# Shaping a nanobody against phosphoglycolate phosphatase

The target is phosphoglycolate phosphatase from Gammaproteobacteria.

Target sequence: MLGKPKGILFDLDGTLLDTARDLGNALNWVLSCHQQPTCEYEVYRNIASDGSQGLLEIGFGQRLAQFDLDTLKAQFLARYEQQICIDTVSFDGVTTLIDGLNSANIPWGIVTNKPQWLTELLLPHFTEFDACKVVVSGDTLAKRKPHPLPLTYAADVIDIAPEHIWYIGDAKRDIDAAKAANMTSVVANYGYIGPEHQASSWNADLYIDQPQTILQHL

Starting nanobody, numbered sequentially along its chain: QVQLQESGGGLEQAGDSLRLSCAASGLTLIFAIMGWFRQAPGKEREFVAYIIMSRGSTYYTNSVKGRFTISRDNAKNTVYLQMNSLKPEDTAVYYCARIASYRPEELLRRAAYWGQGTQVTVSS

Folding the sequences together gives this model.
Amino acid sequence: MLGKPKGILFDLDGTLLDTARDLGNALNWVLSCHQQPTCEYEVYRNIASDGSQGLLEIGFGQRLAQFDLDTLKAQFLARYEQQICIDTVSFDGVTTLIDGLNSANIPWGIVTNKPQWLTELLLPHFTEFDACKVVVSGDTLAKRKPHPLPLTYAADVIDIAPEHIWYIGDAKRDIDAAKAANMTSVVANYGYIGPEHQASSWNADLYIDQPQTILQHL
Amino acid sequence: QVQLQESGGGLEQAGDSLRLSCAASGLTLIFAIMGWFRQAPGKEREFVAYIIMSRGSTYYTNSVKGRFTISRDNAKNTVYLQMNSLKPEDTAVYYCARIASYRPEELLRRAAYWGQGTQVTVSS
Repeated sequence: MLGKPKGILFDLDGTLLDTARDLGNALNWVLSCHQQPTCEYEVYRNIASDGSQGLLEIGFGQRLAQFDLDTLKAQFLARYEQQICIDTVSFDGVTTLIDGLNSANIPWGIVTNKPQWLTELLLPHFTEFDACKVVVSGDTLAKRKPHPLPLTYAADVIDIAPEHIWYIGDAKRDIDAAKAANMTSVVANYGYIGPEHQASSWNADLYIDQPQTILQHL
Repeated sequence: QVQLQESGGGLEQAGDSLRLSCAASGLTLIFAIMGWFRQAPGKEREFVAYIIMSRGSTYYTNSVKGRFTISRDNAKNTVYLQMNSLKPEDTAVYYCARIASYRPEELLRRAAYWGQGTQVTVSS
């Protein structure tokens, strides 16, 4: 039986922000620079949360072994930095959800594996997130998701016991981190999840198809 | 609801100094870009300076570099504009705003939470 949340933490990519197209554009830039075929949105969308490693693996395929991976990652990140917020928007219903949390005085924050320097470049574009109480990036602490540390740290900052916090994310590492932190685990089905992920097997406490569904539980 | 309140304007002589304050209420804007704009009589509002609240990094329009300094005090949720070596052409209403882009051509267009403004008048 789910209790009402007193605080909420969110993943960023694939949960609050639809970042896949900007990430895919960076992948396709790198592919083009190396005279490789570009990758369609439908191919890279559902692994967008796996970062530069996952995107380069899907884009280059077996040819990746012919290239220096560290060089490709650097090129990817530099291009993404230059084009940080061209097509990135909030998912439908995110603004409604955040407005509802703010109106109900429910503190909320962001816990992402995205590097801090990229998170700091991206977030200012979204005034709807100005009430955010804490942002934990992938390199803010010694451990990242699926380790619970980023979540328990964020819980301390918002001063809410973990058992009263919901964590919403779109990857198995998010659900594993939430469980390890003794938080309610919520899957964002609208995020970067395909049939191959078998998200029902993650045994999350709740699965949502729209962000604003969370407001029904307040 | 975020509200920005500018203060510190007044009448000064050329060469003098003045410090403007912009206090934010309703939210702590540590993850935002905050900026100053100004509007002289009969002219369009123009960008003056911004600061990235999380990092302290600053950017200035060319006409104020070396004379104006933007700063912040995150504990007070306040942004300052220190204006030194004032010139008559600095005469304007000064506005504080939250900015949602780093691109120079978008600074004004992507600005929000505008304050009411504070008048700065510089006589020769």

All structures and outcomes here are computed predictions, untested by experiment.

## 1. Leu29 to Gly

Leu29, in the nanobody's CDR1 loop, rests against the target's Asp130. Replacing it with glycine underperforms the starting design in silico.

Gly29 forms a backbone hydrogen bond with Asp130, while the binder's Ile30 and Phe31 pick up contacts with target Val134 and Leu123, respectively. These gains apparently cannot make up for the missing leucine side chain.

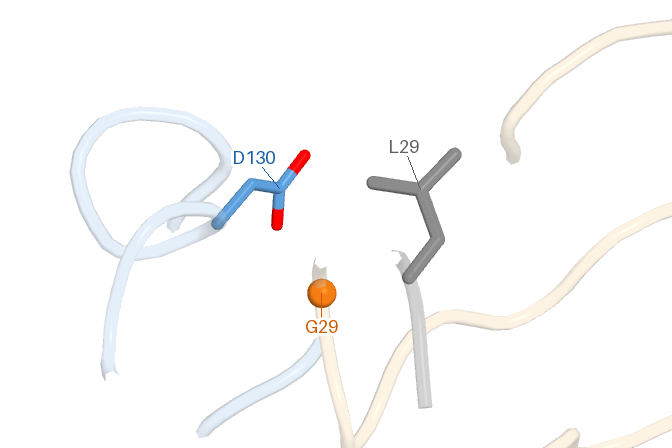
Leu29 to Gly beside target Asp130, with the old side chain gray, the new one orange and target residues blue. Throughout, dashed lines are the polar contacts of just the one model drawn; the description keeps to bonds found in a majority of the models.

## 2. Ala100 to Gly

In CDR3, Ala100 lies against His125, at the end of a target helix. The glycine mutant scores below the starting design.

Gly100 hydrogen-bonds to His125 through its backbone, and small gains appear elsewhere, but the binder's Tyr102 loses its packing on that histidine. Alanine's methyl group may supply a close fit and restrain the loop in a way glycine cannot.

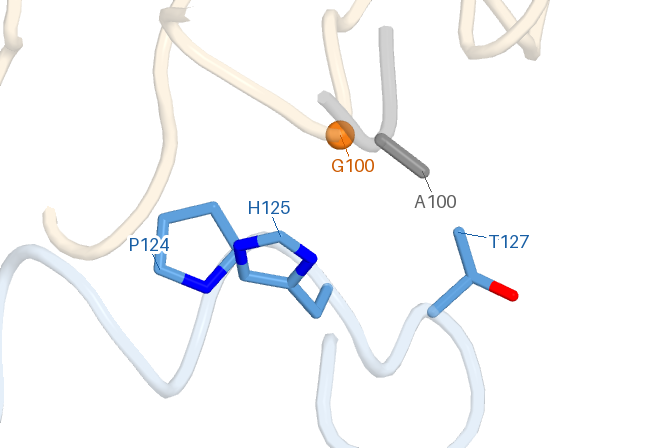
Ala100 to Gly, with target Pro124, His125 and Thr127.

## 3. Leu107 to Ala

Leu107 of CDR3 has no lasting contact with the target. Trimming it to alanine is favored by the calculation, and this mutant becomes the best design so far.

Ala107 does not touch the target either. Elsewhere, the binder's Phe31 meets target Val134, its Ser54 meets Glu120, and its Tyr102 hydrogen-bonds to the backbone of Glu81. The benefit is probably indirect, perhaps through how CDR3 settles.

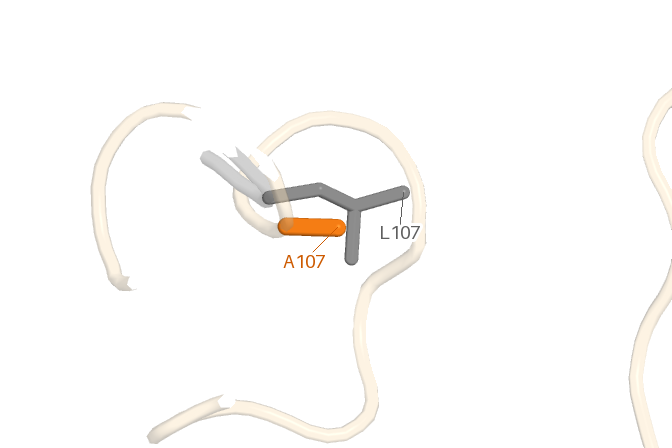
Leu107 to Ala, with no target residue near enough to draw.

## 4. Met53 to Arg

Met53, in CDR2, also makes no steady contact with the target. The predicted effect of arginine here is positive, and Arg53 is carried forward alongside Ala107.

The arginine finds no consistent partner, and the binder's Phe31 merely trades target Val134 for Leu123. The contacts do not explain the gain.

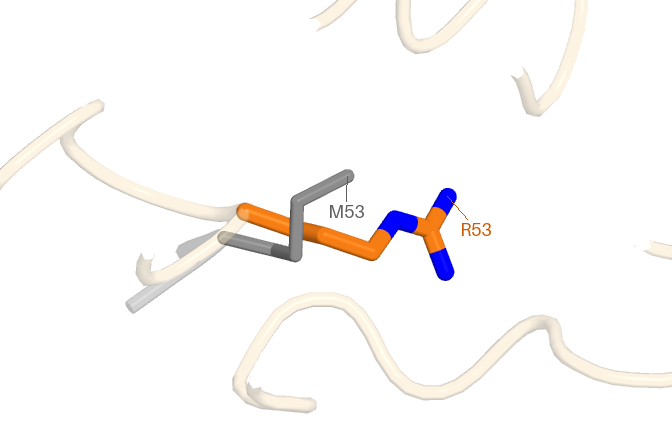
Met53 to Arg, with no target residue within drawing range.

## 5. Phe31 to Leu

The ring of Phe31 in CDR1 spans target Gln116, Thr119, Glu120, Leu123 and Val135. With leucine in its place, the mutant scores far below the best design so far.

Leu31 keeps Leu123 and Val135 and adds Cys132, but gives up the other helix contacts. The binder's Leu29 also loses its packing on target Asp130. A shorter, branched side chain seems unable to bridge the target's helix and strand, even though it is hydrophobic.

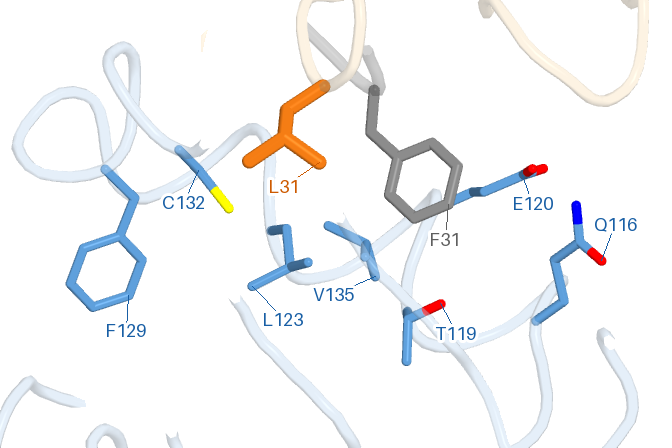
Phe31 to Leu, with target Gln116, Thr119, Glu120, Leu123, Cys132 and Val135.

## 6. Leu27 to Phe

Leu27 of CDR1 leans on the target loop at Asp130. Phenylalanine is disfavored by the calculation, so leucine stays.

Phe27 touches target Ala131 as well as Asp130, so lost contact is not the explanation. A rigid ring may fit this loop less comfortably than leucine does.

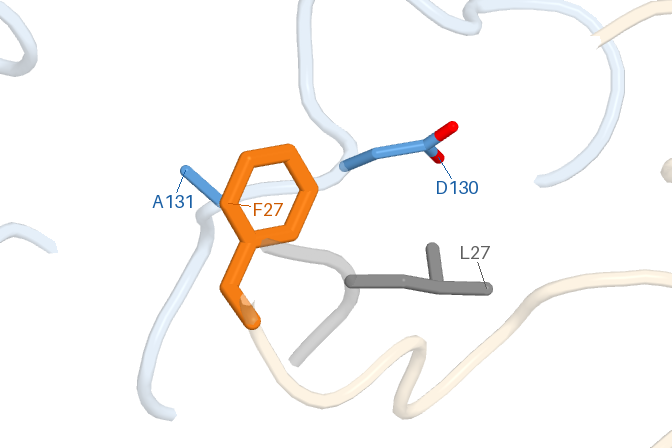
Leu27 to Phe beside target Asp130 and Ala131.

## 7. Leu29 to Asn and Ala112 to Asp

In the best design so far, Leu29 packs against target Leu123, Asp130 and Cys132 and forms backbone hydrogen bonds with the last two. Ala112 of CDR3 has no steady contact. The double mutant underperforms by a wide margin in silico.

Asn29 keeps those bonds and adds one to the backbone of target Phe129, but loses Leu123. Asp112 has no partner. CDR3 also loosens, giving up contacts with target His125 and Ile84. A polar amide may be a poor match for Leu123, though either mutation could be responsible.

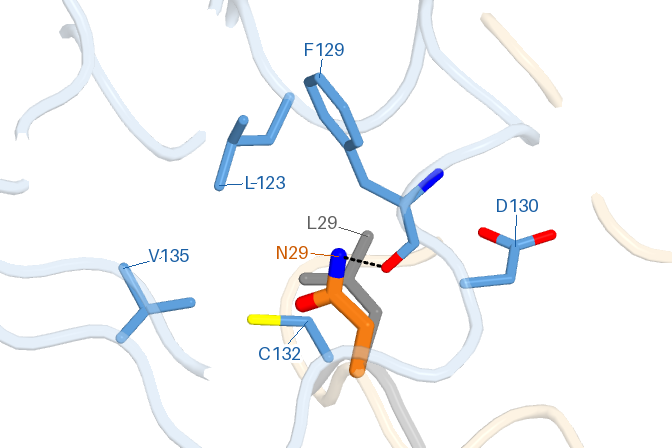
Leu29 to Asn, with target Leu123, Phe129, Asp130, Cys132 and Val135.

## 8. Thr28 to Ile

Thr28 in CDR1 hydrogen-bonds to the backbone of target Asp130, Ala131 and Cys132. Isoleucine leaves the predicted outcome essentially unchanged, and threonine is retained.

Ile28 has no hydroxyl group and only grazes Asp130. The threonine's hydrogen bonds therefore look dispensable, possibly because water can satisfy the same groups.

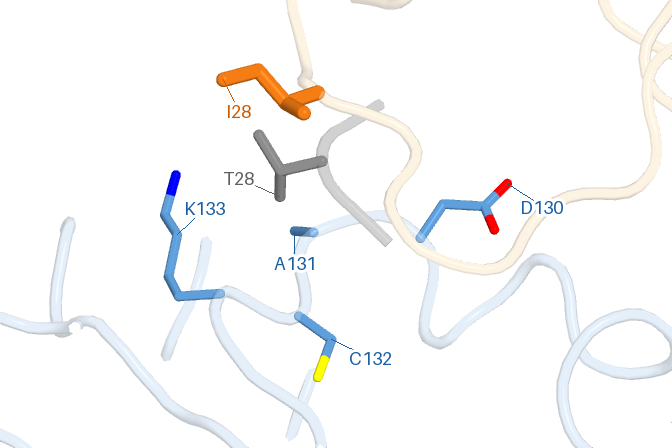
Thr28 to Ile along the target segment from Asp130 to Lys133.

## 9. Leu29 to Met and Ile33 to Lys

Both mutations lie in CDR1, where Leu29 sits among target Leu123, Asp130 and Cys132, and Ile33 covers target Pro124. Their combined predicted effect is strongly negative.

The calculation cannot place this mutant reliably on the target, so no new contacts can be read. A charged lysine against proline's nonpolar ring is a plausible cause, but its effect cannot be separated from the methionine's.

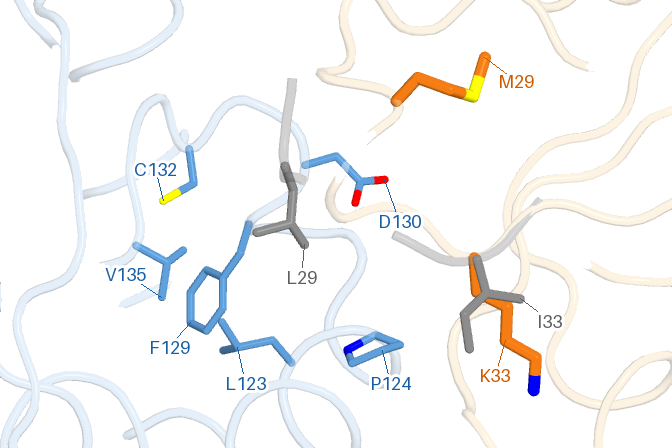
Leu29 to Met and Ile33 to Lys, laid onto the earlier design's pose near target Leu123, Pro124, Asp130 and Cys132.

## 10. Ala100 to Leu

The binder's Ala100 both packs against target His125 and hydrogen-bonds to it through the backbone. The calculation strongly disfavors leucine here.

Leu100 keeps the bond but not the packing, and the binder's Arg110 loses its hydrogen bond to the His125 backbone. Taken with the glycine mutant, this suggests a space suited to a methyl group, where extra bulk displaces CDR3.

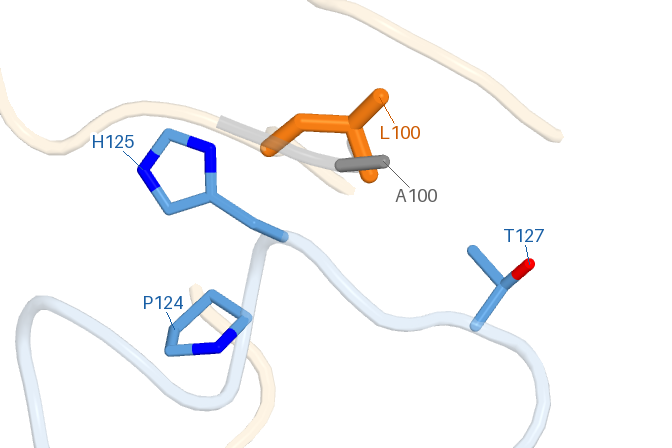
Ala100 to Leu, with target Pro124, His125 and Thr127.

## 11. Ala100 to Gln and Arg103 to Val

Within CDR3, Ala100 sits against target His125, while Arg103 hydrogen-bonds to the backbone of target Gln82 and Ile84. This mutant scores well below the best design so far.

Gln100 bonds to the His125 backbone and touches target Thr127, but Val103 has no steady contact. The binder's Arg110 again lets go of His125, and its Tyr102 leaves Ile84. Crowding at position 100 and the loss of arginine's hydrogen bonds could both contribute.

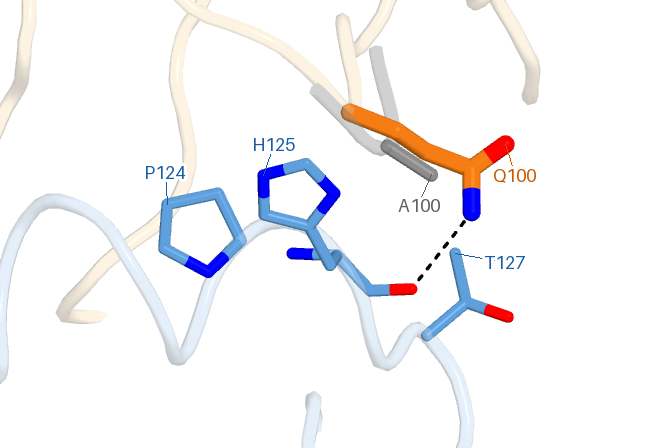
Ala100 to Gln, with target Pro124, His125 and Thr127.

## 12. Leu29 to Tyr

The binder's Leu29 combines packing on target Leu123, Asp130 and Cys132 with backbone hydrogen bonds to that loop. Tyrosine has a large negative predicted effect.

Tyr29 touches the same residues, but the backbone bonds disappear. Its ring probably holds CDR1 too far from the target loop. Every mutant altered here has fallen short, suggesting that leucine's particular size and shape matter.

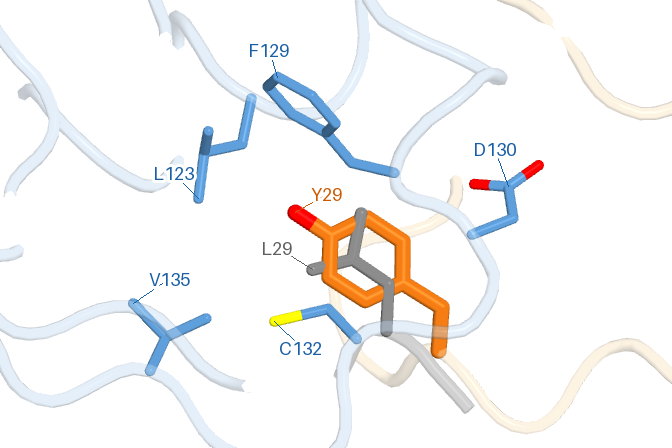
Leu29 to Tyr, with target Leu123, Phe129, Asp130, Cys132 and Val135.

## 13. Phe31 to Met and Tyr102 to Thr

Phe31 of CDR1 stretches from target Gln116, Thr119, Glu120 and Leu123 to Val135. Tyr102 of CDR3 packs on target Ile84 and Leu121 and bonds to the Glu81 backbone. The double mutant outperforms the best design so far in silico, and both mutations are kept.

Met31 retains all of phenylalanine's partners except Gln116, so its flexible chain seems to have the reach that leucine lacks. Thr102 gives up Glu81 and Ile84 but keeps Leu121, and it packs on and hydrogen-bonds to target His125. The binder's Ile30 gains target Lys133, while its Arg103 loses Gln82. Closer engagement of His125 may help, but neither mutation is tested alone.

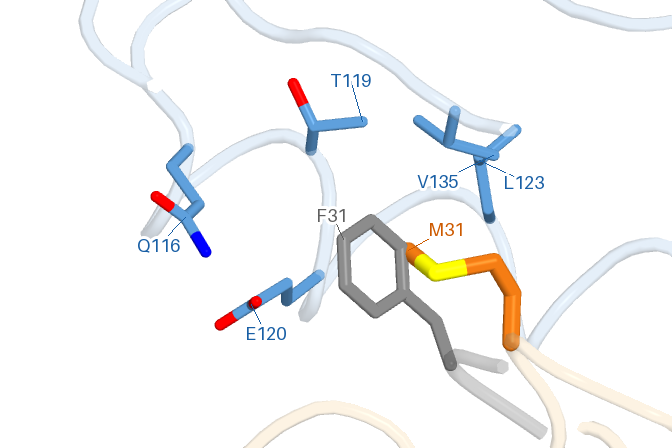
Phe31 to Met, with target Gln116, Thr119, Glu120, Leu123 and Val135.

## 14. Leu27 to Tyr and Tyr113 to Asn

Leu27 of CDR1 rests on target Asp130 and Ala131, and Tyr113 of CDR3 hydrogen-bonds to Asp130. Mutating both is heavily disfavored by the calculation, and the best design so far stands.

Tyr27 only brushes target Lys133, and Asn113 has no steady partner. The binder's Ile30 and Met31 also lose target Lys133 and Thr119, respectively. Releasing Asp130 from two sides probably accounts for the drop, though each mutation's share is unknown.

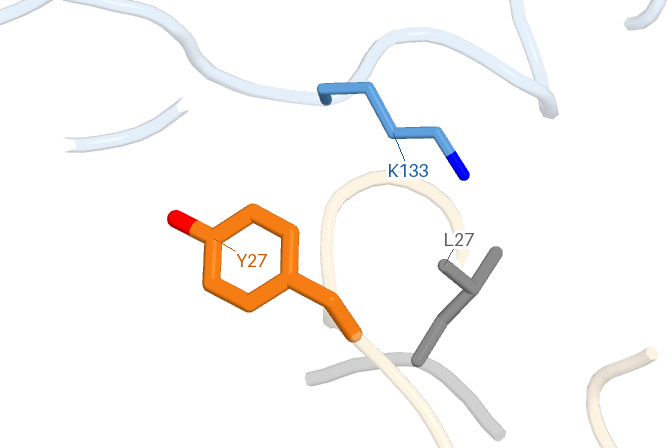
Leu27 to Tyr near target Lys133, with the old binder laid onto the new pose.

## What this target wants from a binder

The best design overall is mutant 13, which carries Phe31 to Met, Met53 to Arg, Tyr102 to Thr and Leu107 to Ala. It scores far above the starting design, and its interface is predicted with confidence.

Final sequence: QVQLQESGGGLEQAGDSLRLSCAASGLTLIMAIMGWFRQAPGKEREFVAYIIRSRGSTYYTNSVKGRFTISRDNAKNTVYLQMNSLKPEDTAVYYCARIASTRPEEALRRAAYWGQGTQVTVSS

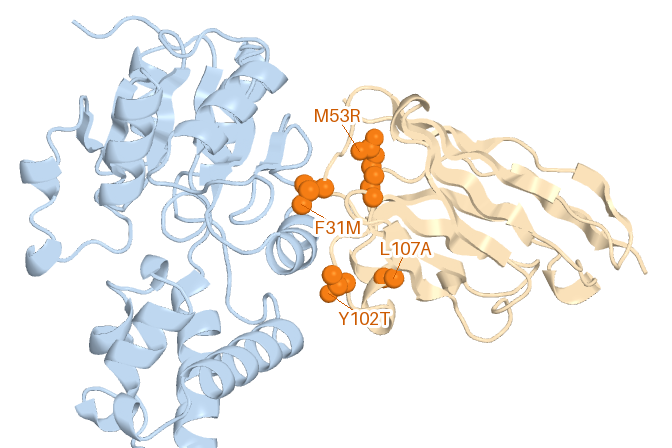
The final complex, with the target pale blue, the binder pale orange and side chains that differ from the start as orange spheres.

The predictions favor a hydrophobic CDR1. Leucines at 27 and 29 meet the target loop around Asp130, and Ile33 covers target Pro124. Position 31 appears to need a long nonpolar side chain, methionine or phenylalanine, that reaches from target Thr119 and Glu120 to Val135.

Polar contacts complete the modelled interface. The binder's Arg55 forms a salt bridge with target Glu120, and its Arg98 forms one with Asp130, which also accepts a hydrogen bond from binder Tyr113. Neither arginine is varied here. In CDR3, Thr102 and Arg110 hold target His125, and Arg103 bonds to the backbone of target Ile84. Alanine is preferred at 100, while Arg53 and Ala107 are favored without steady contacts of their own.

The calculations argue against aromatic rings at binder positions 27 and 29, glycine at 29 or 100, leucine at 31 and bulk at 100. Asn29, Met29, Lys33, Val103, Asp112 and Asn113 are also suspect, though seen only in double mutants. Throughout, an added hydrogen bond is no guarantee of predicted gain when close packing is lost.